Engineer: The binder covers a surface formed by helices, a short loop and a strand on a SnoaL-like domain-containing protein from Actinomycetes.

The target sequence: MSEATEHTRDVAKRWFSALTGGDFATALSLLADDVEWINYRPVPGYNDDMKWIGTLHSRDEVAESVRVFAGQCDVVSEELLDLVVEGEKAAGIIHEISRVKETGIDFEIVFTHWLTVRDGRIVRWESHTDPSQIIRAIRGDAPQAKAAS

The starting minibinder, 68 residues long: MTEQEVHDLLQSLLNNPHSKAEALAIMAELTVGIDEAEAQADADGDKPAKERVRAMRFKLSIYAINFQ

Here is the predicted structure of the unmutated complex.
Amino acid sequence: MSEATEHTRDVAKRWFSALTGGDFATALSLLADDVEWINYRPVPGYNDDMKWIGTLHSRDEVAESVRVFAGQCDVVSEELLDLVVEGEKAAGIIHEISRVKETGIDFEIVFTHWLTVRDGRIVRWESHTDPSQIIRAIRGDAPQAKAAS
Amino acid sequence: MTEQEVHDLLQSLLNNPHSKAEALAIMAELTVGIDEAEAQADADGDKPAKERVRAMRFKLSIYAINFQ
């Protein structure tokens, strides 16, 4: 087992434990000061009601984006489903249920955290998932999720 | 601490001025109390309680970031 992979695994496990438990202060402390944080690309008229998204370049900007998210949504639950680690890279699969404050509508997504770890810190974070469930919930479109669950 | 005791202490921290030493002591107490309330929610299989405890941990986290 490579030394780099084990260091990455340690940081990733701490990140996901803090994140899923709601301990954002600990999660933030794992980011590099100049972290590259890639949370969707804003596309006017499509996902721009998600006010917390974009590419950010510092821990401080990430903290602000989390405050913006918390202004729009309540996280109901987050769960780590799987974690793959190799070298400096980690991919964690997150199941999230959250509620849009303005509409009261829940959304349920499965998304990937794609991490690059260097010197015991996360230097790059990138999320991957389809935001359509989030957009529907923000716009007040009630899905038939109750029937599907 | 019970979930209600954690809630009340957290509101006291958020809504009142404290010296740095007092705030740090309250934050440390809340960290332990939140962990205990979470363990109780897990033992009870009480998902709504677990969700409320997660929300309290998040609020404490935001306070801690801004405290610095």

Analyst: The binder meets that surface with its third helix. Every structure and effect on binding here comes from computation rather than experiment. Each variant is compared with the reference, the best design so far.

Engineer: Binder I65 rests against target F24, A25 and L28. Does I65→F do anything to binding?

Analyst: Yes, it is predicted to weaken it. The variant has no reliable modelled placement, so I can only suggest that the ring is too bulky here.

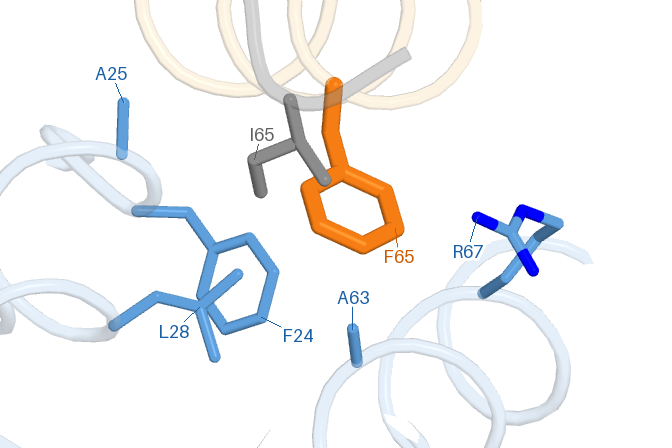
I65→F beside target F24, A25 and L28, with the old side chain gray, the new one orange and target residues blue. In every panel, a dashed line is a polar contact in that particular model; the text goes by what most predictions agree on, which may be fewer bonds.

Engineer: Binder R54 hydrogen-bonds to the target backbone at L19 and T20, touches G21, G22 and V75, and forms a salt bridge with E78. Would R54→H bind better or worse?

Analyst: Worse than the reference, by prediction. Its contacts are uncertain, but histidine is shorter and mostly uncharged, so it probably cannot replace those polar links.

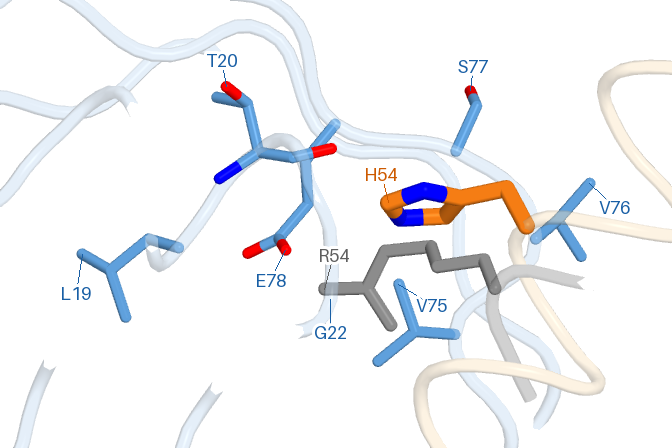
R54→H near target L19, T20 and E78.

Engineer: Binder F58 lies against target F24, V66 and A70, and shares a backbone hydrogen bond with G22. Does F58→R enhance affinity?

Analyst: Yes, predicted affinity rises, and this becomes the reference. R58 hydrogen-bonds to the target's T20 backbone and touches G22, F24 and V75. Binder E51, I62 and I65 gain contacts with target S77, F24 and R67, respectively, while binder R54 loses target L19, G22 and V75. Arginine may suit this spot because its stem can pack while its tip reaches a backbone carbonyl.

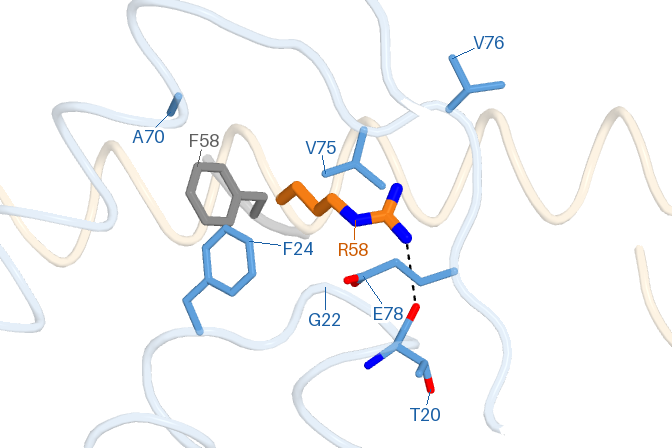
F58→R among target T20, G22, F24 and V75.

Engineer: Binder R57 hydrogen-bonds to the target's G21 backbone and leans on G22 and D23. Does R57→Q affect binding?

Analyst: Yes, it greatly weakens computed binding. Glutamine still touches target G22 and D23 but loses the hydrogen bond. That bond probably matters, as may a positive charge beside acidic D23.

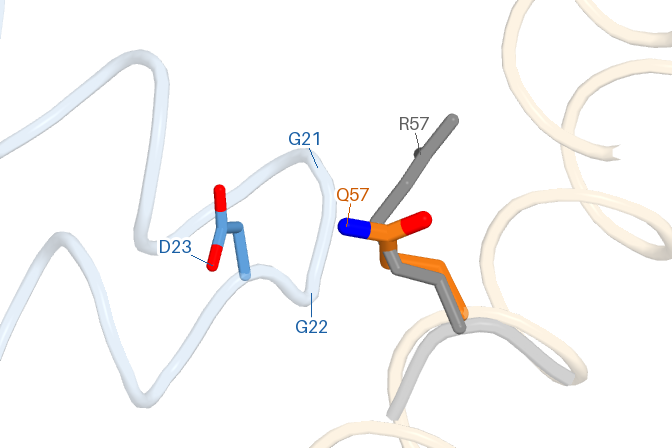
R57→Q beside target G21, G22 and D23.

Engineer: Binder R54 now has a steady contact only with target G21. Would R54→S bind better or worse?

Analyst: Far worse, the prediction says, and no dependable bound arrangement emerges. Arginine seems to contribute more than that contact suggests, perhaps through attraction to nearby target E78.

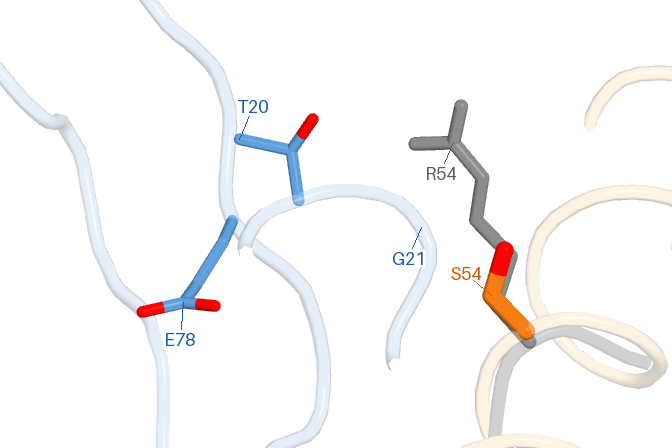
R54→S near target T20, G21 and E78.

Engineer: Binder F67 sits in a loop, with no lasting target contact. Does F67→H raise affinity?

Analyst: No, predicted affinity is comparable, and the edit is not kept. Histidine makes no lasting contact either, which fits a neutral result.

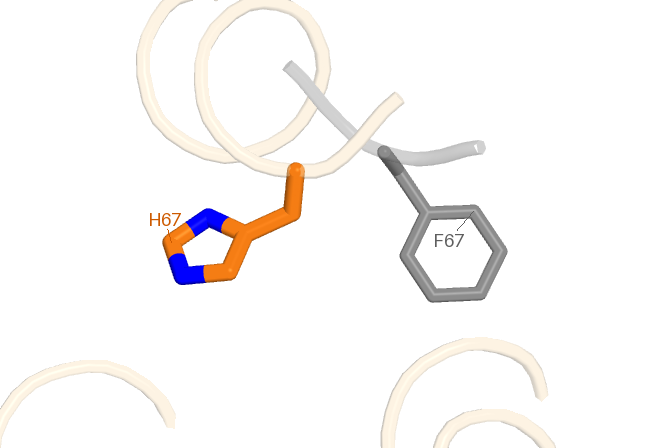
F67→H, with no target residue close enough to draw.

Engineer: In the reference, binder I65 touches target L28 and R67. Does I65→V change binding at all?

Analyst: Yes, modelled binding weakens. Valine keeps target L28 but trades R67 for A63. It may be too short to fill the space between those helical residues.

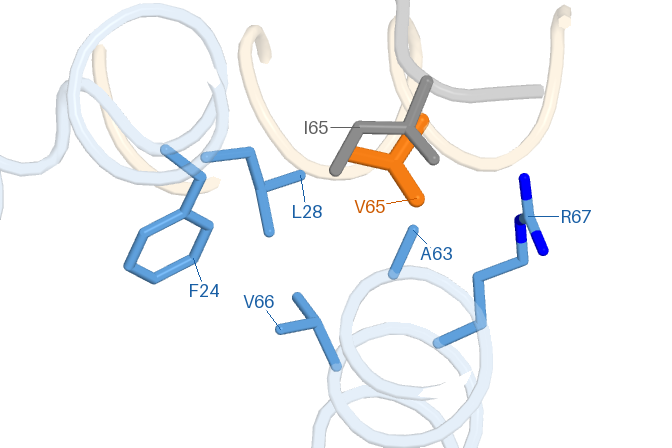
I65→V among target L28, A63 and R67.

Engineer: Binder R58 bonds to the target's T20 backbone and lies along G22, F24 and V75. Would R58→K bind better or worse?

Analyst: It is predicted to bind far worse, and cannot be placed with confidence. Lysine keeps the charge, so arginine's reach and flat, hydrogen-bonding tip are likely what count.

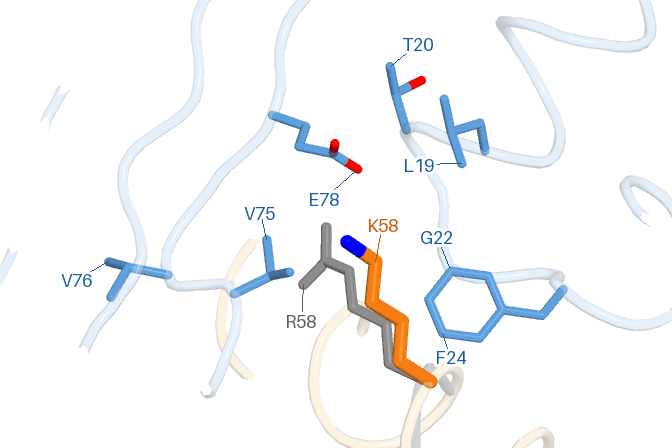
R58→K laid onto the earlier design's pose, near target T20, F24 and V75.

Engineer: Back at binder R54, which touches target G21, does R54→F enhance affinity?

Analyst: No, computed affinity is sharply diminished. Yet the ring spreads over target T20 to G22 and V75 to E78, binder S61 gains a hydrogen bond to target D23, and binder R58 gains a backbone bond to target G22. Meanwhile R58 loses target T20 and F24, and binder E51 loses target S77. The wider contact apparently cannot repay those losses and the missing charge.

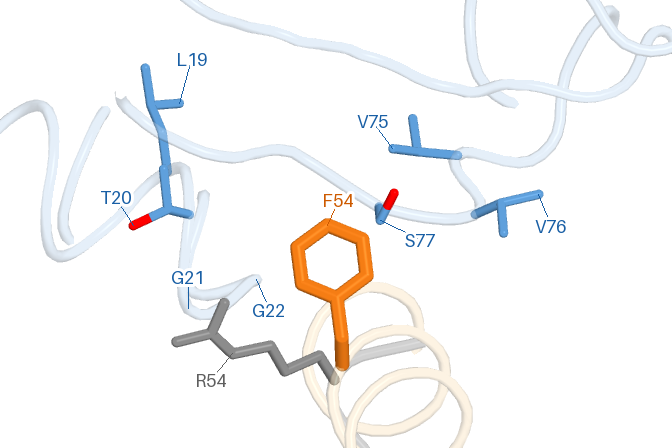
R54→F beside target T20, G21, V75 and S77.

Engineer: And does R54→L, replacing the same arginine against target G21, do anything to binding?

Analyst: Yes, it is expected to weaken it severely. Leucine still touches G21, but binder R57 loses target D23, and binder S61 loses its bond to the target's G22 backbone. Nonpolar contact alone seems insufficient here.

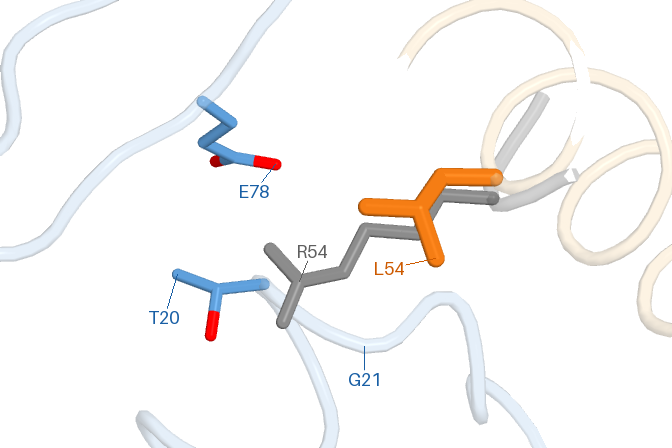
R54→L near target T20, G21 and E78.

Engineer: Binder S61 hydrogen-bonds to the target backbone at G22 and F24, and nestles against F24. Would S61→L bind better or worse?

Analyst: Far worse in the prediction, with no trustworthy bound position. Leucine lacks the hydroxyl and probably crowds a spot where the helix runs close to the target.

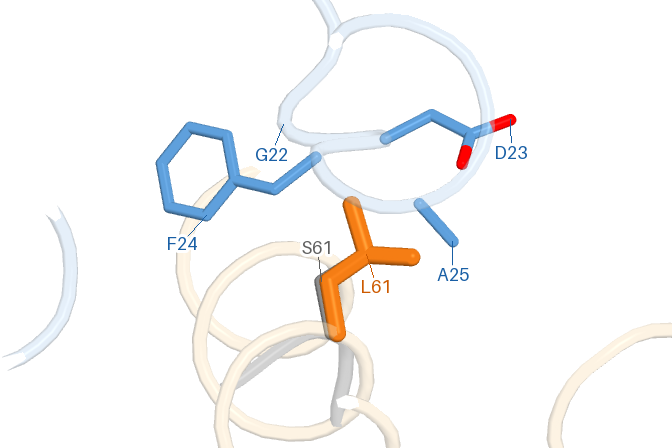
S61→L laid onto the earlier design's pose, beside target G22, D23 and F24.

Engineer: Binder N66 touches and hydrogen-bonds to target R67. Does N66→D improve affinity?

Analyst: No, modelled affinity is about the same, so N66 stays. Aspartate keeps the contact and forms a salt bridge with R67. The cost of stripping water from the charges may cancel the gain.

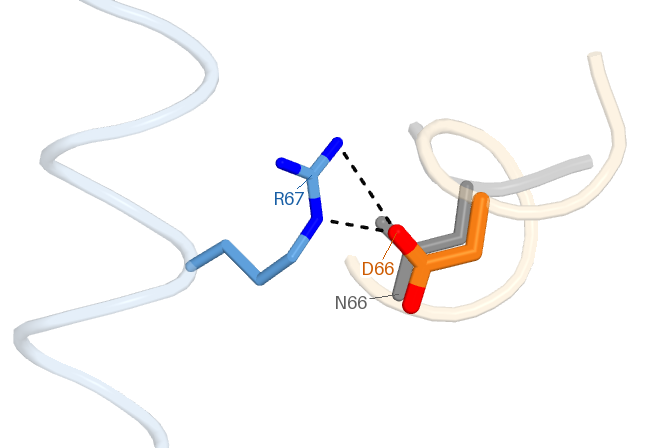
N66→D beside target R67.

Engineer: Does I65→L, where the binder's isoleucine meets target L28 and R67, affect binding?

Analyst: Yes, it strengthens predicted binding and joins the reference. Leucine keeps both contacts, adds target V66 and makes a backbone hydrogen bond to R67, though binder N66 stops packing against R67. Since phenylalanine and valine both fare worse, shape probably matters here, with leucine branching farther from the helix than isoleucine.

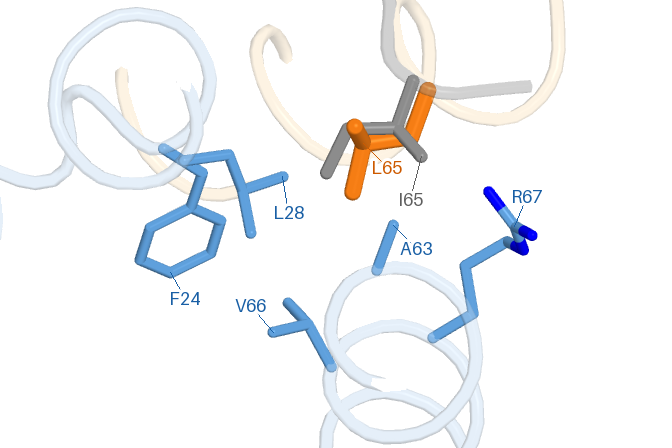
I65→L among target L28, V66 and R67.

Engineer: With L65 in place, binder R58 still engages target T20, G22, F24 and V75. Would R58→K bind better or worse here?

Analyst: Again far worse, as computed, and again its placement is unresolved. That supports the inference that charge alone is not enough at this position.

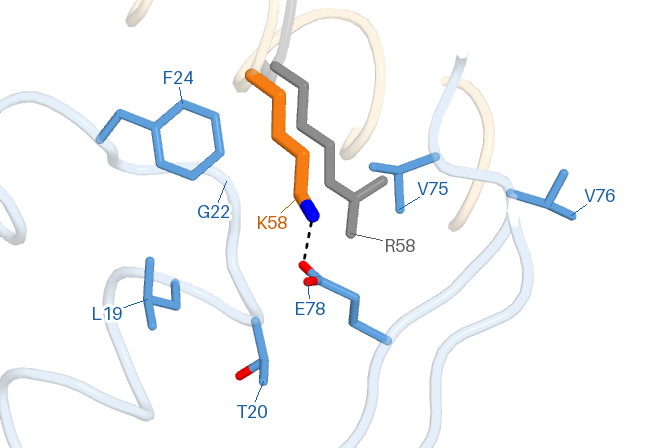
R58→K near target T20, G22, F24 and V75.

Engineer: Binder I62 sits against target F24 and A70. Does I62→Y enhance affinity?

Analyst: No, predicted affinity is diminished. Tyrosine keeps both contacts and adds target V66, so the contacts don't explain the drop. Its bulk or hydroxyl may suit this nonpolar patch poorly.

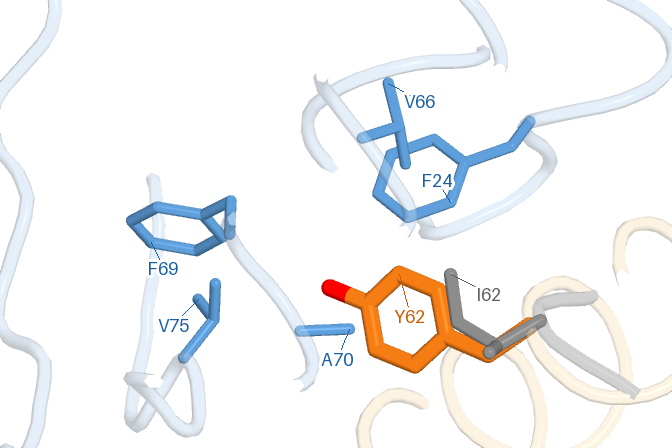
I62→Y among target F24, V66 and A70.

Engineer: Binder E51 touches S77 on the target's strand. Does E51→T make any difference?

Analyst: Yes, it weakens modelled binding. Threonine still touches S77, and binder R58 even gains a salt bridge with target E78, so the contacts offer no clear cause. One possibility is that threonine is less comfortable in a helix.

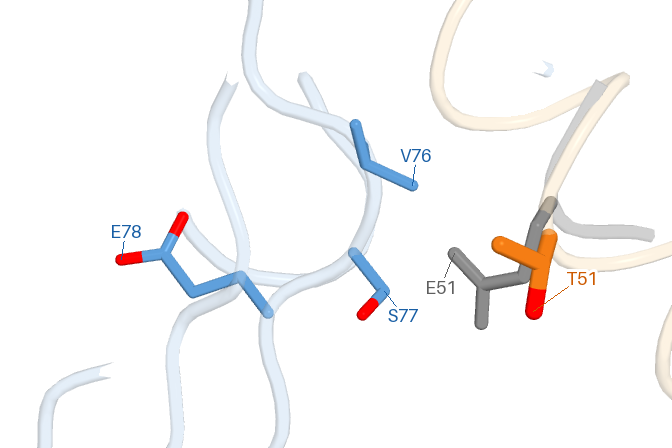
E51→T beside target V76, S77 and E78.

Engineer: Binder F67 still has no steady contact with the target. Would F67→H bind better or worse than the present reference?

Analyst: Better, by prediction, and it is carried forward. Histidine has no steady contact either, leaving the gain unexplained. The same edit is neutral without I65→L, so I would draw no general rule from it.

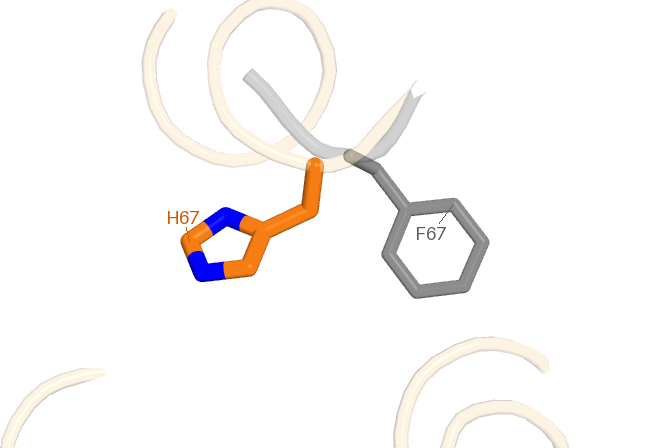
F67→H, with no target residue near enough to show.

Engineer: Binder R54 still rests on target G21. Does R54→L raise affinity in this background?

Analyst: No, expected affinity falls. Leucine keeps G21, while binder R58 loses target G22. Every replacement tried at position 54 gives up a full positive charge, a plausible common cause near the target's acidic strand.

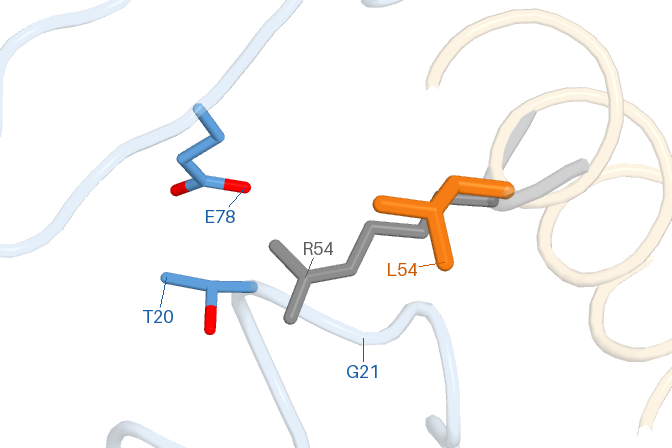
R54→L beside target T20, G21 and E78.

Engineer: Binder R57 retains its bond to the target's G21 backbone and its contacts with G22 and D23. Does R57→Y alter binding?

Analyst: Yes, predicted binding is much weaker. Tyrosine touches G22 and D23 without the hydrogen bond. Binder S61 also loses its bond to the target's F24 backbone, though binder N66 regains packing against target R67. As with glutamine, the lost bond and charge are the likely causes.

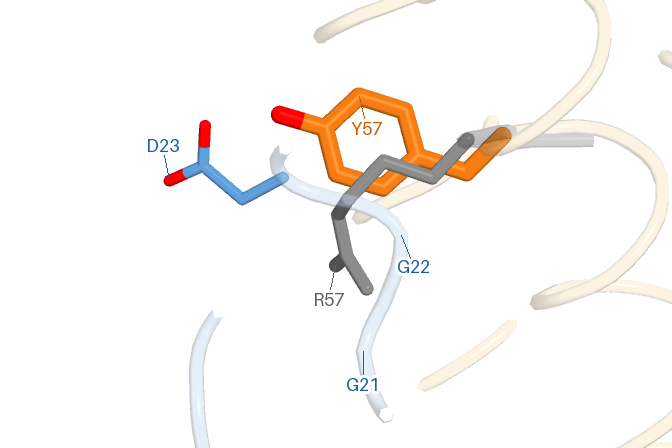
R57→Y beside target G21, G22 and D23.

Engineer: Which design ranks best overall?

Analyst: F58→R/I65→L/F67→H, which is predicted to bind far better than the start, with a confidently modelled interface.

Its sequence: MTEQEVHDLLQSLLNNPHSKAEALAIMAELTVGIDEAEAQADADGDKPAKERVRAMRRKLSIYALNHQ

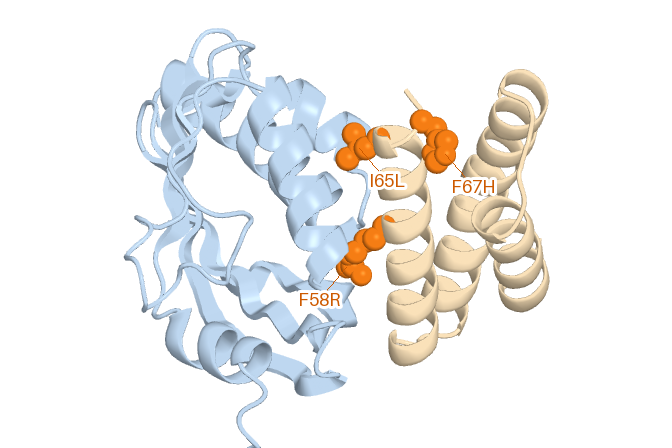
The whole final complex, with the target pale blue, the binder pale orange and side chains that differ from the start as orange spheres.

Engineer: So what does this target want from a binder?

Analyst: The predictions favor a helix that offers hydrogen bonds to the target backbone from T20 to F24. Binder R57, R58 and the small S61 supply them, with R54 alongside on target G21. They also favor aliphatic side chains next to that stretch: binder I62 on target F24 and A70, and binder L65 on target L28, V66 and R67. Along the strand, binder E51 meets target S77, and binder K47, never varied, forms a salt bridge with target E79.

They disfavor replacing those three arginines, even with lysine at 58. They also disfavor leucine at binder position 61, the aromatic rings tried at 62 and 65, valine at 65 and threonine at 51. Extra contacts or a new salt bridge do not by themselves ensure stronger predicted binding.